A phenylalanine on a helix of the target lay at the heart of this binding site, with histidines and leucines around it, a charged patch to one side and a largely polar stretch to the other. The target was a BPM/SPOP BACK domain-containing protein from Cricetidae, possibly a single domain of it, and the binder was a nanobody, numbered here sequentially along its chain.

Target sequence: MADAVLAAADKYGLERLKVMCERALCMDLSVENAAHTLFLADLHSAVQLKTQAMDFITARASEVFQTSTWKTVVDSYPHLVNEVCVSLASAQCPFLEPPLKRLKRS

Starting nanobody: QVQLQESGGGLVQAGGSLRLSCAASGSTDSISIYGWYRQAPGKQRELVAVIHYDRTRYADSVKGRFTISRDNAKNTVYLQMDSLRPEDTAVYYCNAHESYNFGEQYWGQGTQVTVSS

Modelled complex:
Amino acid sequence: MADAVLAAADKYGLERLKVMCERALCMDLSVENAAHTLFLADLHSAVQLKTQAMDFITARASEVFQTSTWKTVVDSYPHLVNEVCVSLASAQCPFLEPPLKRLKRS
Amino acid sequence: QVQLQESGGGLVQAGGSLRLSCAASGSTDSISIYGWYRQAPGKQRELVAVIHYDRTRYADSVKGRFTISRDNAKNTVYLQMDSLRPEDTAVYYCNAHESYNFGEQYWGQGTQVTVSS
């Protein structure tokens, strides 16, 4: 339902409706739907929803990676897999430079 | 419960064009995502194009040459292939997903496209 409304709002440039749909989809994020939500957000340029879906996946990666929706993304949408991998790498090692003299602010 | 039937494949000279069709039948009301995939000999199947409503995404290797489109009244998805190259030679498969969480996935049997130099 909300995915069809998101697509229509995107098609007709209905920005307020699009934002309302992004909020609804974000509130409904789950382990089972996160990968599909990421796909929709990317395809329809729903930037806020994409960020939230990415954060959700990164925080719950071990669970999300076991879902059939994630396997579909792996099989078909490698650019999204790359984006998730980059996000995970950043979360696992947020400071690539050594923490000397508080240079870590950069 | 959903059947996909491809047509339109064949032999074509490099630089030529083909249009593939994928007719969907059965319980198609739940289908929202259609795609075209291809598999060349000795290679893994790869996504060529996907369509959801009016948004499309293409593999980099076919951007500007291939166009996916959908005719909702006919429950048919098309792949217009222009400026064909020998490396486009593959079996092309139609794919469909139900709306909810990619749902049930359906595949056609494939249609051969051969591009001669």
């Amino acid at each position: 339902m909300a995915d069809a409304v998101l697509a229509a709002a995107d098609k007709y440039g209905l920005e307020r409706l699009k934002v309302m749909c992004e909020r609804a989809l974000c509130m409904d994020l789950s382990v089972e739907n996160a990968a599909h939500t990421l796909f929709l957000a990317d395809l329809h340029s729903a930037v806020q929803l994409k960020t939230q879906a990415m954060d959700f996946i990164t925080a719950r990666a071990s669970e999300v990676f076991q879902t059939s929706t994630w396997k579909t993304v792996v099989d078909s949408y490698p650019h999204l897999v790359n984006e998730v991998c980059v996000s995970l790498a950043s979360a696992q090692c947020p400071f690539l430079e050594p923490p000397l003299k508080r240079l870590k602010r950069s | 419960q959903v059947q996909l039937q491809e047509s339109g494949g064949g032999l074509v000279q490099a630089g030529g064009s083909l249009r593939l069709s994928c007719a969907a039948s059965g319980s198609t009301d739940s289908i929202s995502i259609y795609g075209w995939y291809r598999q060349a000999p000795g290679k893994q199947r790869e996504l060529v194009a996907v369509i959801h409503y009016d948004r499309t995404r293409y593999a980099d290797s076919v951007k500007g040459r291939f166009t996916i489109s959908r005719d909702n009244a006919k429950n048919t998805v098309y792949l217009q292939m222009d400026s064909l190259r020998p490396e486009d030679t593959a079996v092309y498969y139609c794919n469909a997903h139900e709306s909810y969480n990619f749902g049930e996935q359906y595949w056609g049997q494939g249609t051969q496209v051969t591009v001669s130099s």

All structures were computed, and each effect on binding was judged by a model's score for the interface rather than by experiment.

In the starting model that central residue, target Phe39, was touched by the nanobody's Ile33 in CDR1 and Phe102 in CDR3. CDR2 reached target Asp10, Leu43, His44 and His79, while framework residues Tyr37 and Leu47 met target Ser76 and Tyr77, respectively. Every variant was compared with the parent sequence, the best design up to that point.

## Variant 1: positions 56, 99 and 101

Alanine in place of Thr56, arginine in place of Ser99 and aspartate in place of Asn101 gave a predicted gain, and this variant became the parent sequence. Position 56 in CDR2 only grazed target Leu43, before and after. In CDR3, Arg99 gave up serine's backbone hydrogen bond to target His36 and brushed target Asp3, while Asp101 kept the contact with target Asn33 but left Thr69. Positive charge near Asp3 may have helped, but the contacts did not explain the gain.

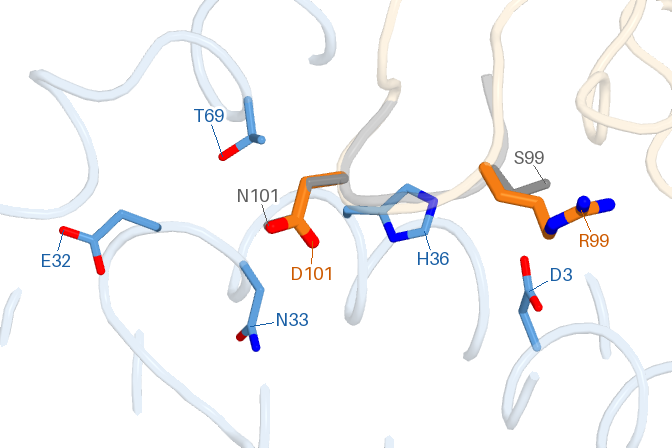
Aspartate in place of Asn101 and arginine in place of Ser99 near target Asp3, Asn33, His36 and Thr69, with old side chains gray, new ones orange and target residues blue. The close-ups each come from a single predicted structure, whose polar contacts are dashed; some don't hold up in repeat predictions, and the text doesn't count them.

## Variant 2: positions 33, 56 and 101

With threonine in place of Ile33, proline in place of Ala56 and asparagine in place of Asp101, the modelled interaction got far weaker, and no reliable pose emerged. Asn101 had been tolerated in the starting design, so the other mutations were likelier causes. Threonine offered target Phe39 less hydrophobic surface, and proline may have strained CDR2.

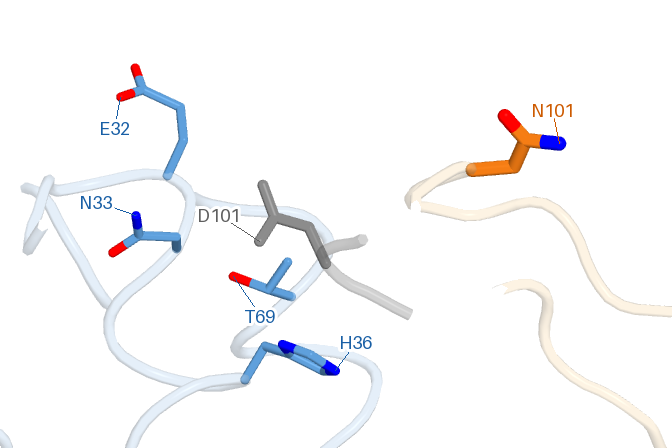
Asparagine in place of Asp101, overlaid on the parent's pose near target Asn33, His36 and Thr69.

## Variant 3: positions 33, 57 and 102

Valine in place of Ile33, glutamate in place of Arg57 and leucine in place of Phe102 were predicted to be very harmful together. The model could not place this variant with confidence. Both side chains against target Phe39 had shrunk, including Phe102, which also reached target His36, Thr69, Thr72, Val73 and Tyr77. The charge was also reversed at position 57, where arginine had hydrogen-bonded to target His79.

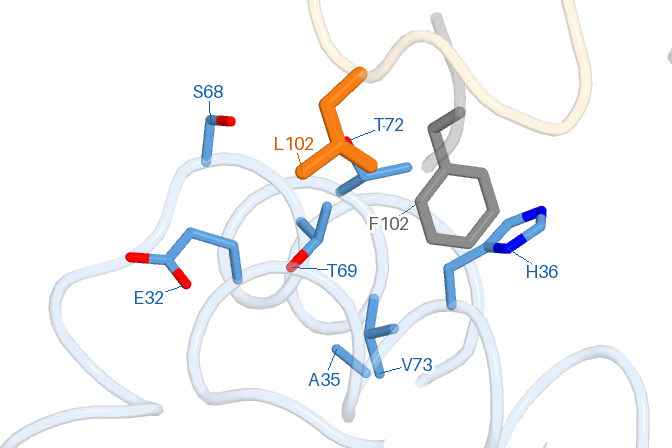
Leucine in place of Phe102, overlaid on the parent's pose near target His36, Thr69, Thr72 and Val73.

## Variant 4: positions 32, 52 and 99

A variant with isoleucine in place of Ser32, arginine in place of His52 and aspartate in place of Arg99 was far inferior by the score, and its placement was uncertain. Ser32 had made no lasting contact, but His52 had nestled against target Leu40, Leu43 and His44 and hydrogen-bonded to the last. A long, charged arginine probably suited that spot poorly, and Asp99 may have repelled target Asp3.

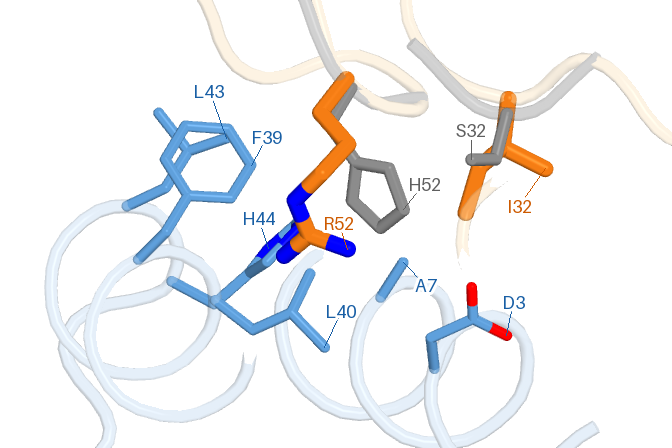
Arginine in place of His52 and isoleucine in place of Ser32, overlaid on the parent's pose near target Asp3, Leu40, Leu43 and His44.

## Variant 5: positions 50, 101 and 102

Tryptophan in place of Val50, threonine in place of Asp101 and asparagine in place of Phe102 brought a large predicted loss, with no dependable pose. Polar asparagine was presumably a poor partner for the hydrophobic surface around target Phe39 and Val73. Tryptophan may also have been too bulky where Val50 had rested on target Tyr77.

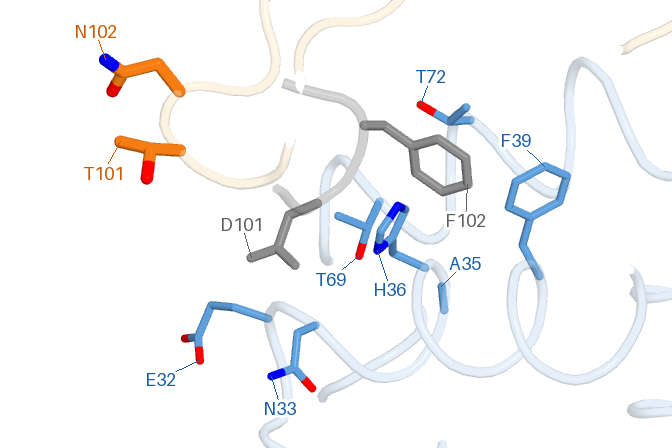
Asparagine in place of Phe102 and threonine in place of Asp101, overlaid on the parent's pose near target Asn33, His36, Phe39 and Thr72.

## Variant 6: positions 32, 99 and 100

Given proline in place of Ser32, asparagine in place of Arg99 and glutamate in place of Tyr100, the nanobody was predicted to bind much worse. No trustworthy complex was obtained. Tyr100 had hydrogen-bonded to the backbone of target Met1, and the two CDR3 mutations turned a positive segment negative near target Asp3, which plausibly hurt.

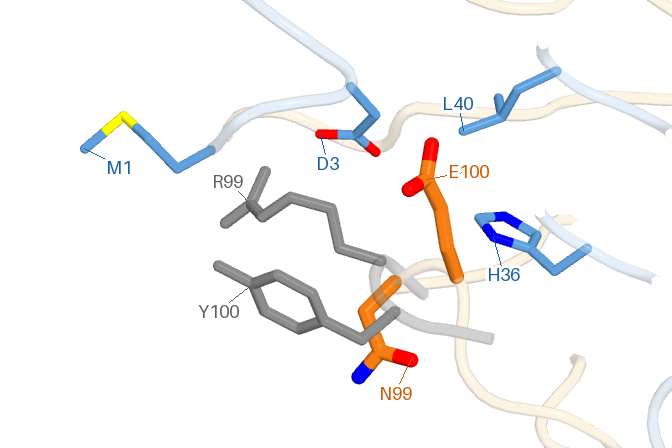
Glutamate in place of Tyr100 and asparagine in place of Arg99, overlaid on the parent's pose near target Met1, Asp3 and His36.

## Variant 7: positions 98, 102 and 104

Glycine in place of Glu98, isoleucine in place of Phe102 and isoleucine in place of Glu104 made the modelled interaction stronger, and all three were carried forward. Neither glutamate had held a steady contact; Gly98 now skimmed target His36, while Ile104 stayed clear. Ile102 no longer reached target Val73 or Tyr77, but it still lay against His36, Phe39, Thr69 and Thr72 and added backbone hydrogen bonds to His36 and Thr72.

Elsewhere, binder His97 gained a hydrogen bond to target Tyr77, Arg99 formed a salt bridge with target Asp3, and Asp101 left target Asn33. CDR3 seemed to have settled differently, perhaps helped by shedding negative charge, though no single mutation could be credited.

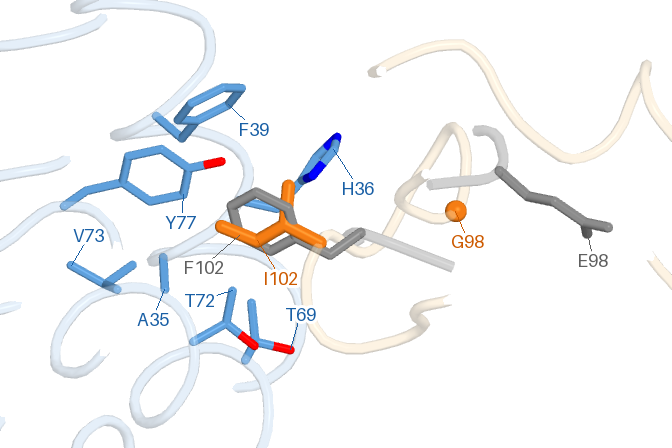
Isoleucine in place of Phe102 and glycine in place of Glu98 near target His36, Phe39, Thr69, Thr72 and Tyr77.

## Variant 8: positions 54, 55 and 97

Glutamate in place of Asp54, lysine in place of Arg55 and leucine in place of His97 were inferior by the score. The charge-preserving mutations kept their salt bridges, Glu54 with target Lys11 and Lys55 with target Asp10. Leu97, however, exchanged the hydrogen bond to target Tyr77 for packing on target Thr72. Binder Val50 also lost Tyr77, His52 stopped packing on target His44, and Arg57 moved its hydrogen bond from target His79 to the backbone of Asp42. Matching charges were apparently not enough to preserve the fit.

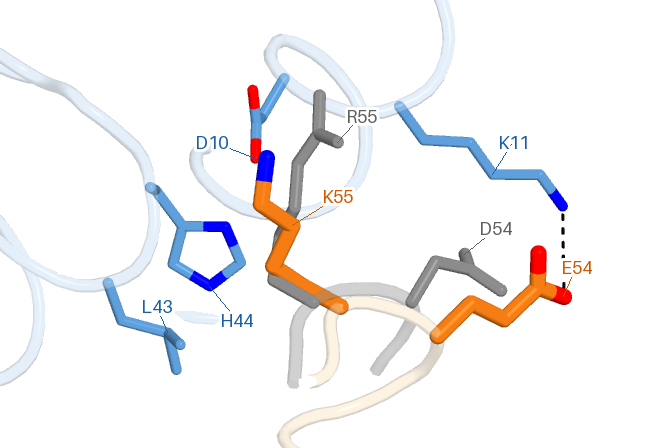
Lysine in place of Arg55 and glutamate in place of Asp54 near target Asp10, Lys11, Leu43 and His44.

## Variant 9: positions 55 and 57

A large predicted loss followed from glutamate in place of Arg55 and serine in place of Arg57, and the pose became unreliable. Arg55 had paired with target Asp10 while lying along Leu43 and His44, so glutamate would have set like charges face to face. Serine was probably too short to reach target His79.

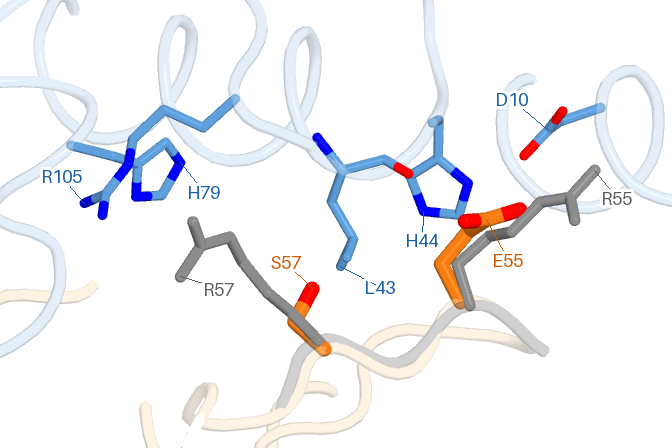
Glutamate in place of Arg55 and serine in place of Arg57, overlaid on the parent's pose near target Asp10, Leu43, His44 and His79.

## Variant 10: positions 55 and 103

With histidine in place of Arg55 and asparagine in place of Gly103, the variant was predicted to bind far worse. His55 still touched target Asp10, Leu43 and His44, but a hydrogen bond replaced the salt bridge, as expected of a mostly neutral side chain. Asn103 pressed on target Ser68 and Thr69, which glycine had only skirted. Lost charge, crowding or both could have been responsible.

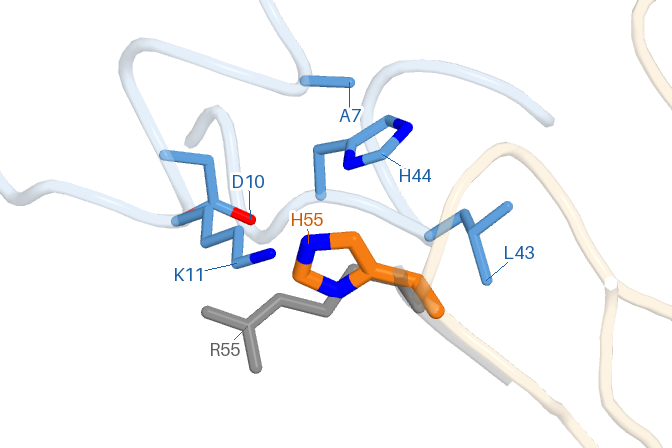
Histidine in place of Arg55 near target Asp10, Leu43 and His44.

## Variant 11: positions 53 and 103

Glutamine in place of Tyr53 and aspartate in place of Gly103 left the modelled interaction much weaker, without a credible pose. Tyrosine's ring had covered target Ala4 and Ala7, small nonpolar residues that glutamine would be expected to cover less well. Aspartate also added bulk and charge close to target Ser68, Thr69 and Thr72.

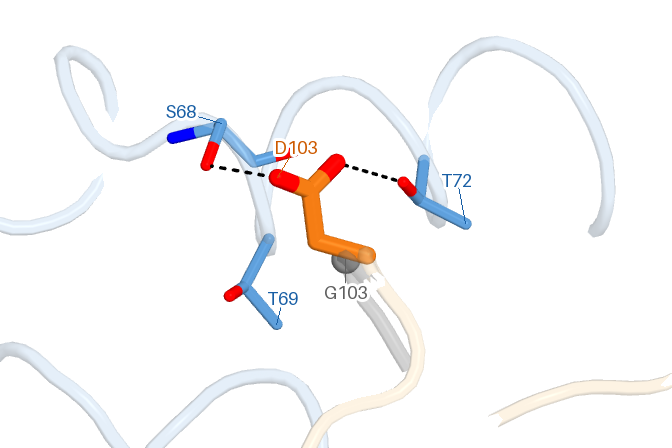
Aspartate in place of Gly103 near target Ser68, Thr69 and Thr72.

## Variant 12: positions 28 and 32

Isoleucine in place of Thr28 and glycine in place of Ser32 were predicted to be helpful, giving a new parent sequence. Neither new CDR1 residue touched the target steadily. Serine's faint contact with target Asp3 disappeared, as did the hydrogen bond from binder Tyr100 to target Met1. These contacts did not account for the gain, which may have come from a change in loop shape.

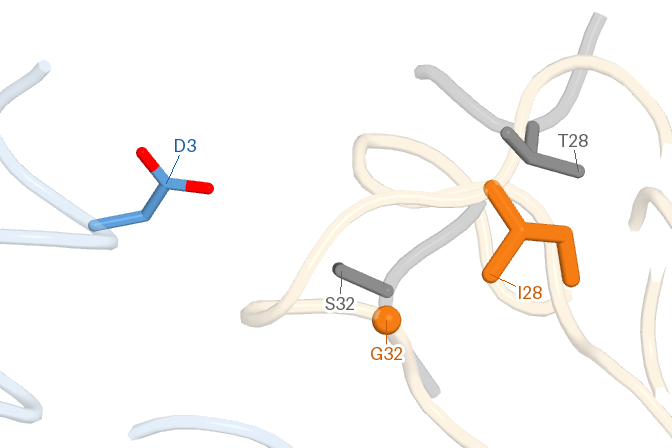
Glycine in place of Ser32 and isoleucine in place of Thr28, shown with target Asp3.

## Variant 13: positions 50, 53 and 99

Leucine in place of Val50, leucine in place of Tyr53 and glutamine in place of Arg99 proved far inferior by the score. Leu50 added target Leu43 to its contacts with Phe39 and Tyr77, but Leu53 touched only target Ala7, whereas tyrosine had spanned Ala7, Ala8 and Lys11. Gln99 lost the salt bridge to target Asp3 and the backbone hydrogen bond to His36. Binder Arg57 gained a salt bridge with target Asp42 while loosening from His79, and the new contacts evidently did not offset the losses.

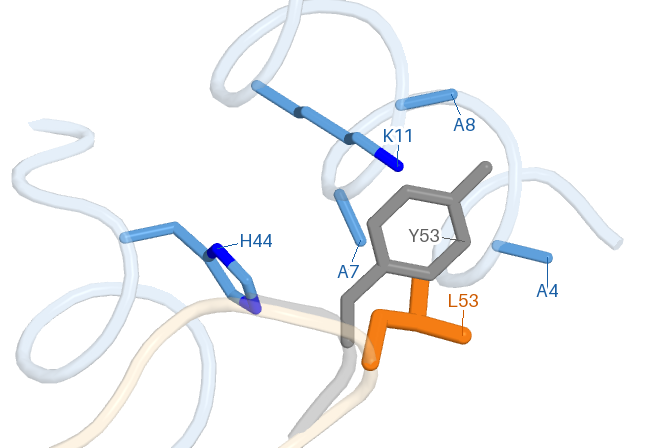
Leucine in place of Tyr53 near target Ala4, Ala7, Ala8 and Lys11.

## Variant 14: positions 53, 99 and 101

The combination of glutamate in place of Tyr53, leucine in place of Arg99 and serine in place of Asp101 was predicted to be severely harmful. The model found no convincing placement. Glutamate brought charge to the target's alanine patch, leucine could not pair with target Asp3, and serine may not have kept the hydrogen bond that Asp101 now made to target Thr69.

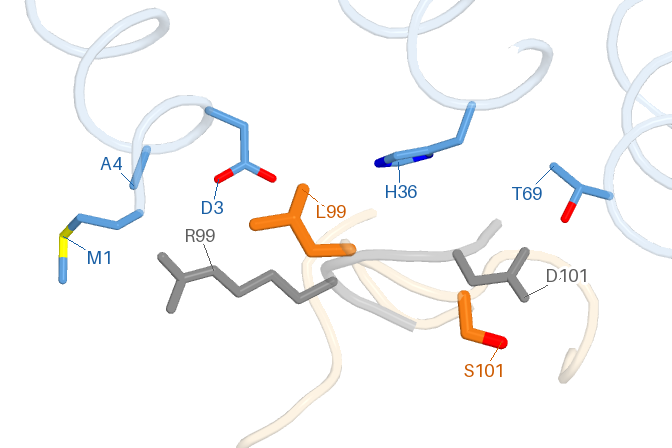
Leucine in place of Arg99 and serine in place of Asp101 near target Asp3, His36 and Thr69.

## Variant 15: positions 53, 99 and 101

For arginine in place of Tyr53, glycine in place of Arg99 and glutamate in place of Asp101, the predicted loss was large. Arg53 lay on target Ala4 and Ala7, away from Lys11, perhaps because of their like charges. Gly99 and Glu101 made no lasting contact, and binder Ile102 lost its backbone hydrogen bond to target His36, suggesting that CDR3 had slipped. Binder Arg57 again paired with target Asp42 without rescuing the variant.

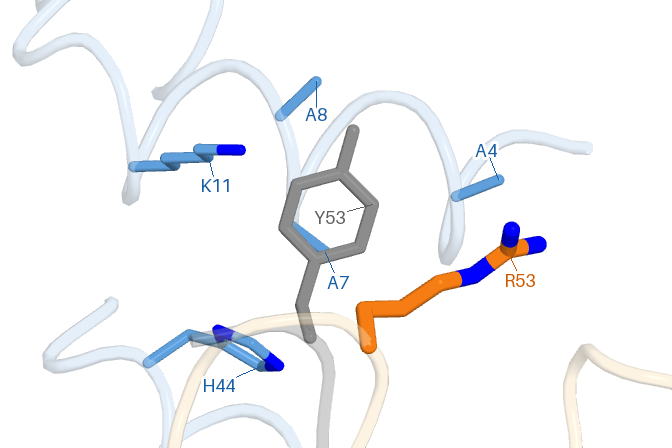
Arginine in place of Tyr53 near target Ala4, Ala7, Ala8 and Lys11.

## Variant 16: positions 57, 101 and 102

Isoleucine in place of Arg57, glycine in place of Asp101 and valine in place of Ile102 sharply weakened the modelled interaction and left the pose in doubt. The first two removed side chains able to hydrogen-bond, at positions facing target His79 and Thr69. Valine probably filled less of the space beside target His36 and Phe39.

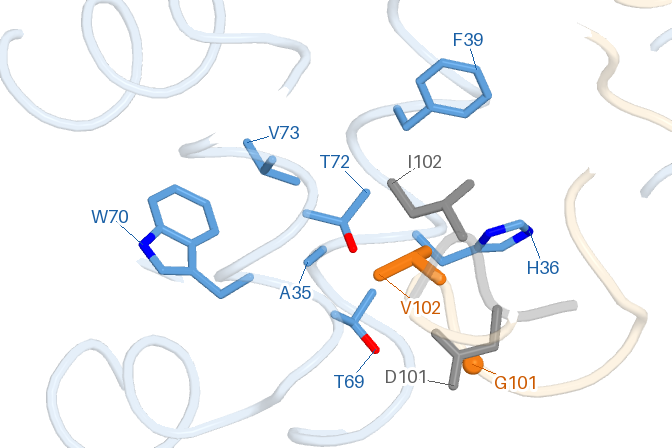
Valine in place of Ile102 and glycine in place of Asp101, overlaid on the parent's pose near target His36, Phe39, Thr69 and Thr72.

## Variant 17: positions 55, 57 and 101

Carrying threonine in place of Arg55, proline in place of Arg57 and serine in place of Asp101, this variant was predicted to bind much worse, with no reliable pose. Threonine could not form the salt bridge to target Asp10, and proline could not donate a hydrogen bond to target His79. Stripping CDR2 of both arginines was the likeliest cause, although Ser101 may have contributed.

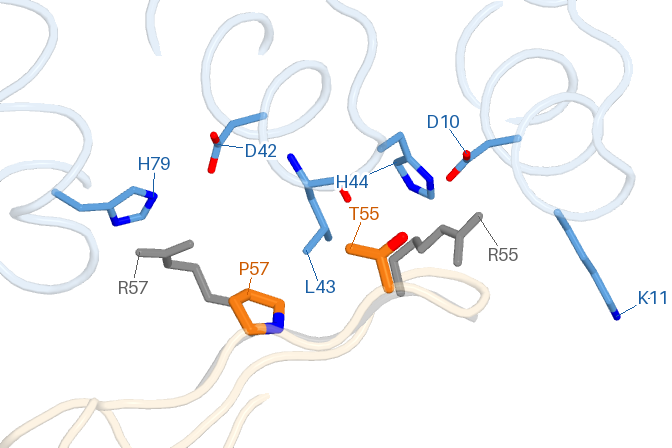
Threonine in place of Arg55 and proline in place of Arg57, overlaid on the parent's pose near target Asp10, Leu43, His44 and His79.

## The overall best design

Variant 12 was the best design, with a confidently modelled interface, and was far superior to the start by the score. It carried Ile28, Gly32, Ala56, Gly98, Arg99, Asp101, Ile102 and Ile104.

Final nanobody: QVQLQESGGGLVQAGGSLRLSCAASGSIDSIGIYGWYRQAPGKQRELVAVIHYDRARYADSVKGRFTISRDNAKNTVYLQMDSLRPEDTAVYYCNAHGRYDIGIQYWGQGTQVTVSS

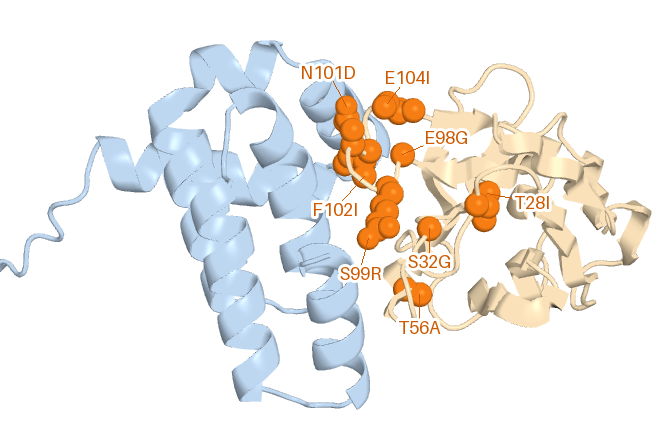
The whole final complex, with the target pale blue, the binder pale orange and the side chains that differ from the start as orange spheres.

## What the target wanted

Because mutations always came in groups, the preferences at single positions remained inferences. At the centre, the predictions favored hydrophobic side chains of moderate size: binder Ile33, Val50 and Ile102 around target Phe39, with no need for an aromatic ring at 102. Framework Tyr37 and Leu47 supported this core at target Ser76 and Tyr77 but were never varied.

In CDR2, the predictions favored histidine at 52 against target Leu43 and His44, tyrosine at 53 across target Ala7, Ala8 and Lys11, arginine at 55 for target Asp10, and arginine at 57 for target His79. In CDR3, they favored His97 bonding to target Tyr77, arginine at 99 for target Asp3, aspartate at 101 near target Thr69, and glycine at 103, where room seemed scarce.

The predictions argued against negative charge facing target Asp3 or Asp10, smaller or polar replacements for the residues around target Phe39, and loss of Tyr53 or either CDR2 arginine. Every predicted gain left those CDR2 residues intact and came from mutations in CDR3 or at the margins of the interface.